Researcher: The target is mouse cornifelin: MSYPVTSQPQCANTCYQTQLSDWHTGLTDCCNDMPVCLCGTFAPLCLACRISDDFGECCCAPYLPGGLHSLRTGMRERYHIQGSVGHDWAALTFCLPCALCQMARELKIRE

The starting design is a 90-residue minibinder: SMKEEMRAFVLVRMIAMIEVQEEIIEERKKEGDEEDAEELEDILEFIREHKKSLKSKVSAKALKEFSFEKKKVRKEYYDYADRAIDKLLN

Co-folded model of the target and the binder:
Amino acid sequence: MSYPVTSQPQCANTCYQTQLSDWHTGLTDCCNDMPVCLCGTFAPLCLACRISDDFGECCCAPYLPGGLHSLRTGMRERYHIQGSVGHDWAALTFCLPCALCQMARELKIRE
Amino acid sequence: SMKEEMRAFVLVRMIAMIEVQEEIIEERKKEGDEEDAEELEDILEFIREHKKSLKSKVSAKALKEFSFEKKKVRKEYYDYADRAIDKLLN
């Protein structure tokens, strides 16, 4: 019989080899900015184009194969935000409006 | 209100998609080798954390009210999610 060894969340999240930050907003906080939330839900490619343009890429990039995934991963790398390619895929796949809203809000905050 | 109904509608769709994603990854984890299983377990932990968060944001009433939309999204999303996961592993 094993027993709980540690309280894992705090240490695991902050013990990276390099010091990484987190997104300023939660992935599932998608309704914190109502115009962005509605745009991401009903016009996701339009929102993605705006995000890509604000990030300094061509607004056509989200239409390319893997373009949205590259944009999100690129944003994390530029701003040293923790995560992985697998987590980026999951966020964009199960919660596209959430991922787009989070990315849009992040760019607005880091302006 | 209209904002609350729209929010609930969006949340129910997201829950449908994350449940399908979880189901497919669980099946692929059983089929894969050790390296694939480790990668898939990391993704599953992420998915389960956010599934819990999404479900806490929606009421049982909303889930019942939008049950048809949830079923529709699950059916439509399955093939896309299956192909996307296959691509991620290869």

Where do they meet?

Modeller: Binder helix 1 lies against target C31, L38, T41 and the stretch around F94. Helix 2 spans the target's loop residues L27 and T28 and its helical A90, A91 and F94, while helix 3 meets target W89 and T93. Every structure and outcome here is computed, not measured.

Researcher: Binder H50, in helix 2, rests on target L27 and T28. Is H50->L a gain-of-affinity mutation?

Modeller: Yes, predicted affinity improves greatly, making this the current lead. Leucine retains target L27, and the binder shifts so that its Q21 hydrogen-bonds to the backbone of target F94 and its I43 meets the same residue. A nonpolar side chain probably suits this greasy patch better.

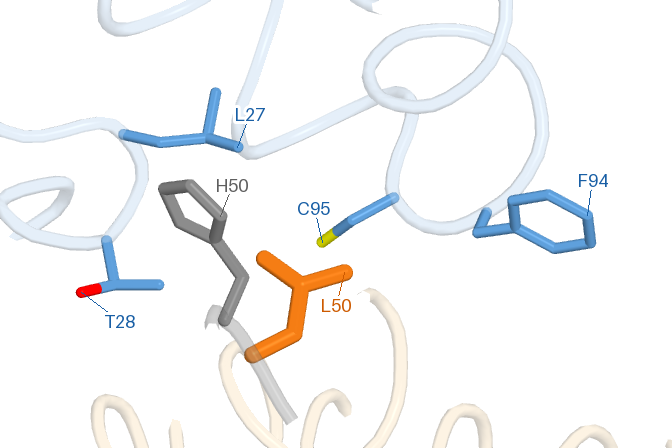
H50->L near target L27, T28, F94 and C95, with the old side chain gray, the new orange and target residues blue. The close-ups each come from a single predicted structure, whose polar contacts are dashed; some don't hold up in repeat predictions, and the text doesn't count them.

Researcher: Nearby, binder I47 touches target F94. Is the I47->V candidate a poorer binder than the current lead?

Modeller: Yes, it is predicted to be poorer. Valine still reaches target F94 but, being one carbon smaller, may fill the space less snugly.

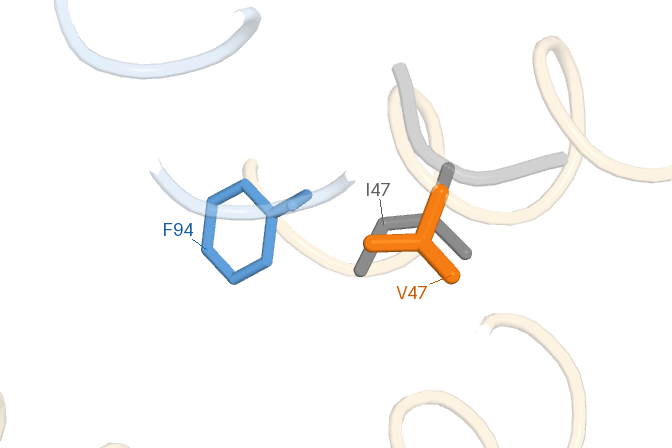
I47->V beside target F94.

Researcher: Binder R7 in helix 1 contacts target C31, and binder S53 in helix 2 hydrogen-bonds to target T28. Does binding survive R7->M + S53->E intact?

Modeller: No, modelled binding weakens. Both contacts persist and methionine adds target M34, but binder F46 leaves target F94. That loss or the more negative charge could be responsible; neither mutation can be singled out.

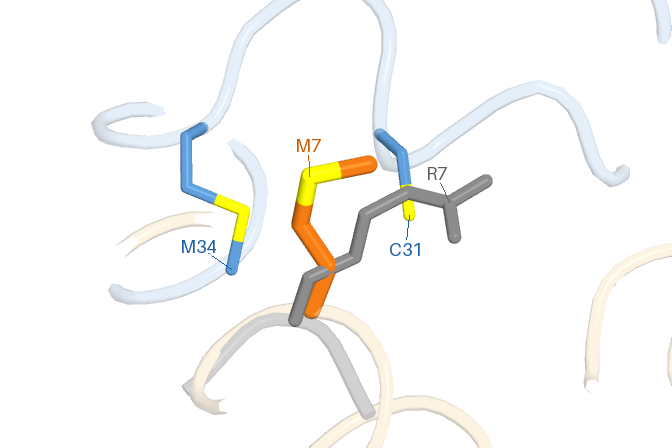
R7->M with target C31 and M34.

Researcher: Binder I18, in helix 1, sits against target C95. Does I18->L make this a weaker binder?

Modeller: No, predicted binding is essentially unchanged, and isoleucine stays. Leucine only grazes target F94 and C95, suggesting that close packing here matters little.

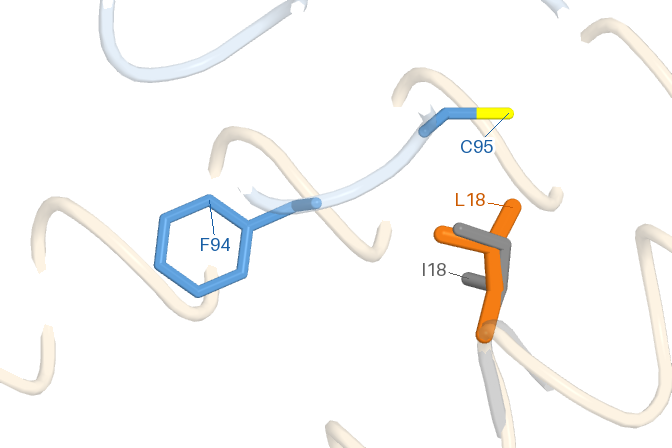
I18->L near target F94 and C95.

Researcher: In binder helix 1, K3 brushes target M34 and L11 lies on target C31. Does K3->W + L11->Y impair binding?

Modeller: No, it improves predicted binding, and both join the current lead. Tryptophan covers target M34 and L38. Tyrosine keeps the old contact and hydrogen-bonds to the backbone of target T28, C30 and C31, plausibly because a loop leaves backbone groups available. This candidate alone cannot divide the credit.

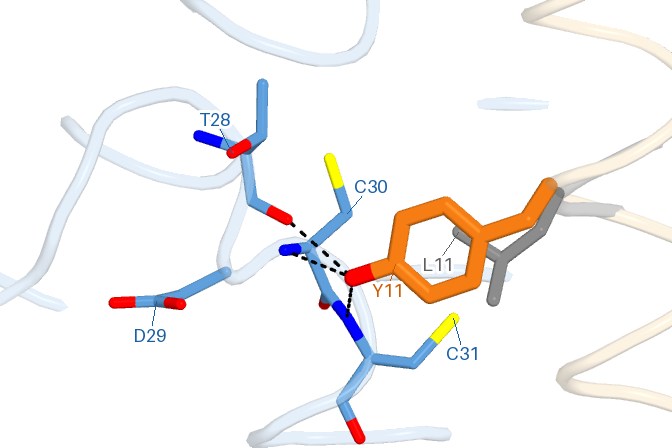
L11->Y beside target T28, D29, C30 and C31.

Researcher: Binder L54, in helix 2, touches target T28. If L54->I were made, would you call the result stronger or weaker?

Modeller: Neither; computed binding is comparable, so leucine remains. Isoleucine also meets target T28, which apparently accepts either branched shape.

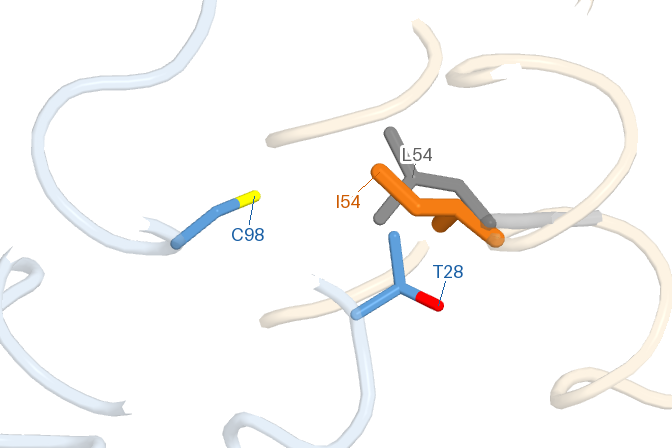
L54->I with target T28 and C98.

Researcher: Binder W3 lies across target M34 and L38. Is the reversal W3->K a gain-of-affinity mutation?

Modeller: No, predicted affinity is about the same, and the current lead keeps tryptophan. Lysine contacts target M34 without L38. Since the advantage survives, binder Y11 probably supplies most of the pair's benefit.

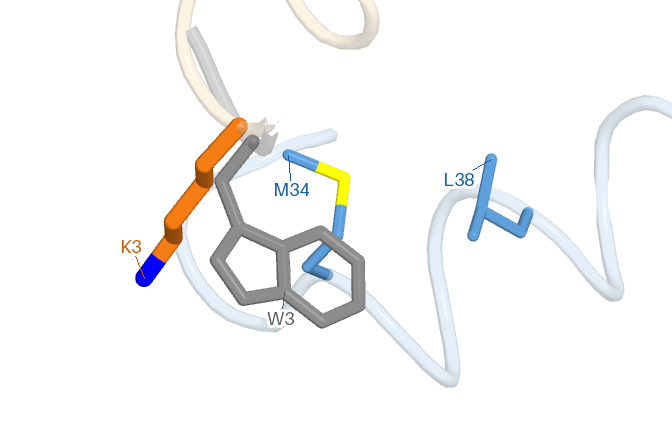
W3->K near target M34 and L38.

Researcher: In helix 2, binder I43 meets target F94, while binder K57 touches target T28 and forms a salt bridge with target D29. Is I43->F + K57->H a poorer binder than the current lead?

Modeller: Yes, far poorer in the predictions. The binder cannot be placed reliably, so its new contacts are unknown. Phenylalanine might crowd the interface, and the shorter, mostly neutral histidine would probably forfeit the salt bridge; either could contribute.

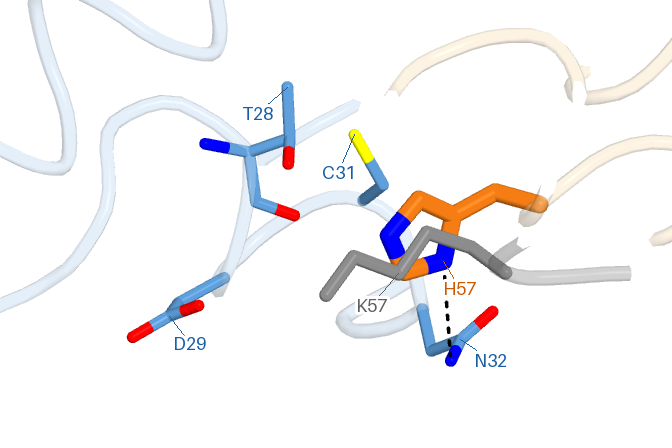
K57->H with target T28, D29, C31 and N32.

Researcher: Binder V10, in helix 1, contacts target C31, C37 and T41, and binder Y11 hydrogen-bonds to the target loop. Does binding survive V10->L + Y11->H intact?

Modeller: No, it is expected to weaken. Leucine additionally reaches target M34, L38 and F42, while histidine stays on target C31 without the hydrogen bonds. Their loss is a plausible cause, though leucine's bulk may share the blame.

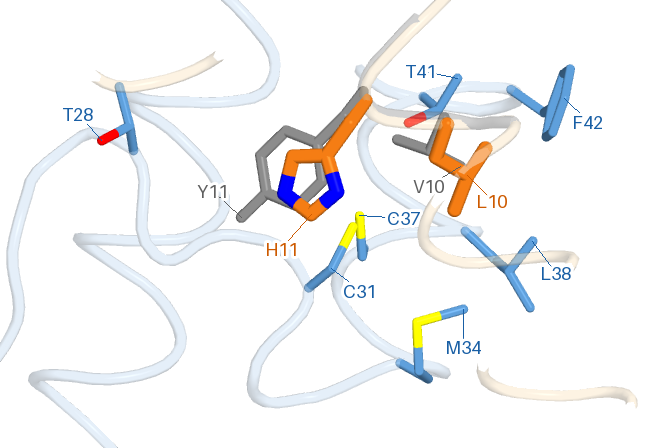
V10->L + Y11->H among target T28, C31, M34, C37, L38, T41 and F42.

Researcher: Returning to binder W3, on target M34 and L38, does W3->Y make the binder weaker?

Modeller: No, modelled binding hardly changes, and tryptophan is retained. Tyrosine keeps target M34 and hydrogen-bonds to the backbone of target C31. With lysine also comparable, the position seems permissive.

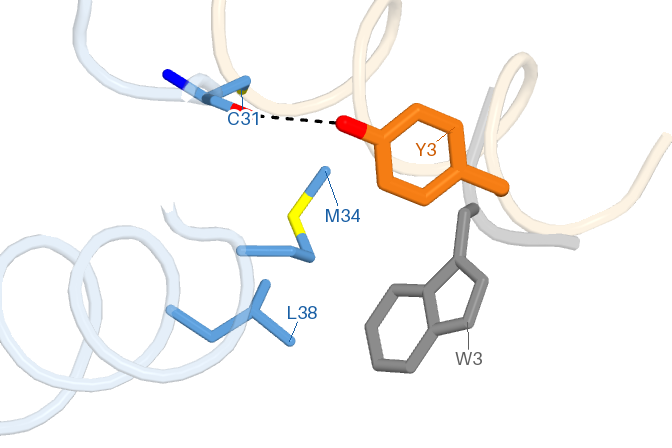
W3->Y beside target C31, M34 and L38.

Researcher: Binder E39, in helix 2, has no consistent contact with the target. Does E39->F impair binding?

Modeller: No, predicted binding improves slightly, and this candidate becomes the current lead. Phenylalanine just skims target W89, and binder I43 now settles against that tryptophan too. Replacing a charge with a ring may modestly extend the hydrophobic patch.

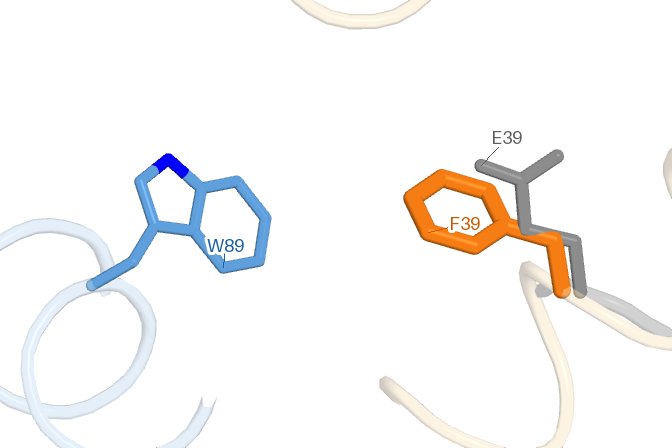
E39->F near target W89.

Researcher: Binder F46, also in helix 2, rests on target A90, A91 and F94. Would you call F46->T stronger or weaker?

Modeller: Much weaker, by prediction. Threonine scarcely reaches target A90 and F94, and binder I43 loses target W89. A small polar side chain probably cannot cover this nonpolar surface as the ring does.

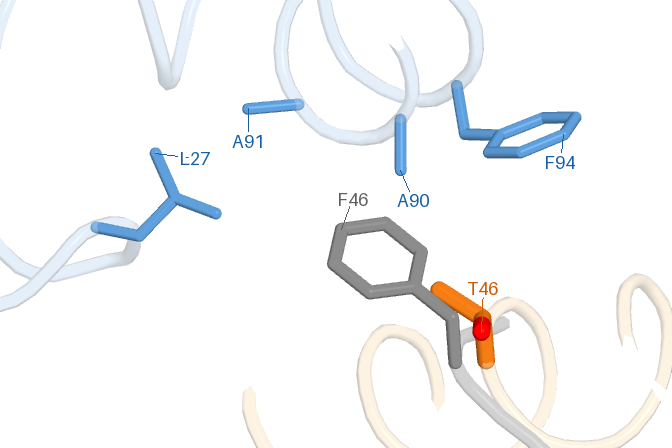
F46->T with target L27, A90, A91 and F94.

Researcher: Binder M6, in helix 1, nestles against target M34 and L38. Does M6->Y bring a gain in affinity?

Modeller: No, it reduces predicted affinity. Tyrosine makes only glancing contact with target M34, and binder V10 loses target C31. Flexible methionine may fit where a rigid ring cannot.

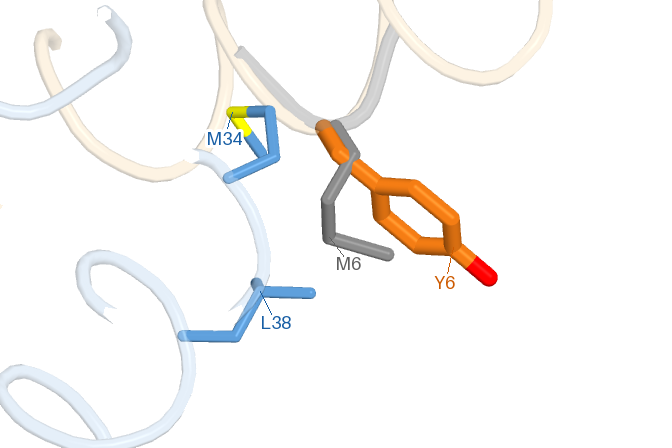
M6->Y beside target M34 and L38.

Researcher: In helix 1, binder R13 lightly touches target T41 and F42, while binder Q21 leans on target F94 and hydrogen-bonds to its backbone. Is R13->I + Q21->F a poorer binder than the current lead?

Modeller: Yes, it is predicted to be far poorer. No dependable arrangement emerges, so contacts cannot explain why. Phenylalanine's side chain cannot make glutamine's hydrogen bond, but losing arginine may matter too.

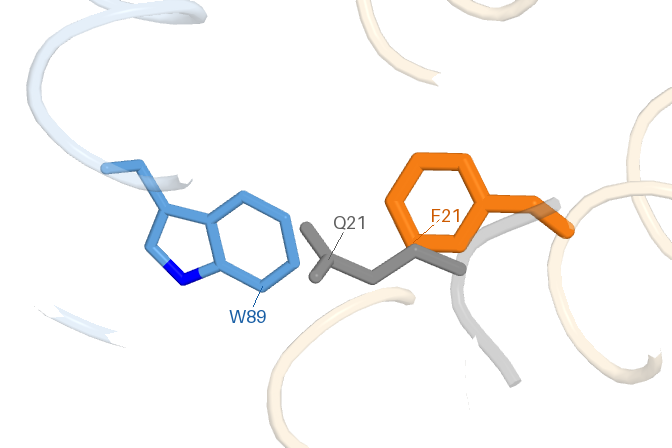
Q21->F with target W89, the old binder laid onto the new pose.

Researcher: Which candidate ranks best overall?

Modeller: The one carrying K3->W + L11->Y + E39->F + H50->L, which has a confidently modelled interface and is predicted to bind far better than the start. Its sequence is: SMWEEMRAFVYVRMIAMIEVQEEIIEERKKEGDEEDAEFLEDILEFIRELKKSLKSKVSAKALKEFSFEKKKVRKEYYDYADRAIDKLLN

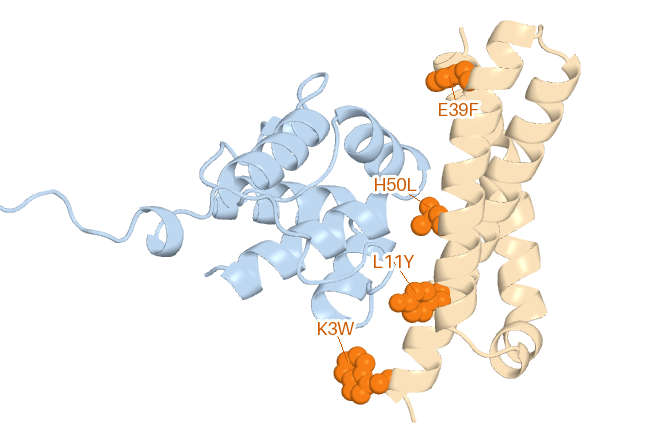
The whole final complex, with the target pale blue, the binder pale orange and side chains that differ from the start as orange spheres.

Researcher: What does this target want from a binder?

Modeller: The predictions favor hydrophobic cover around target L27 and W89 to F94: leucine at binder position 50, phenylalanine at 46 and isoleucine at 47, with a small benefit from phenylalanine at 39. They also favor tyrosine at binder 11 to hydrogen-bond with the target loop's backbone, and flexible methionine at binder 6 against target M34 and L38. Binder positions 3, 18 and 54 tolerate the alternatives tried.

They disfavor shrinking binder 46 or 47, histidine at 50 and tyrosine at 6. Binder Q21 and I43 on target F94, and binder K57 paired with target D29, look worth preserving, though that evidence comes only from double mutations.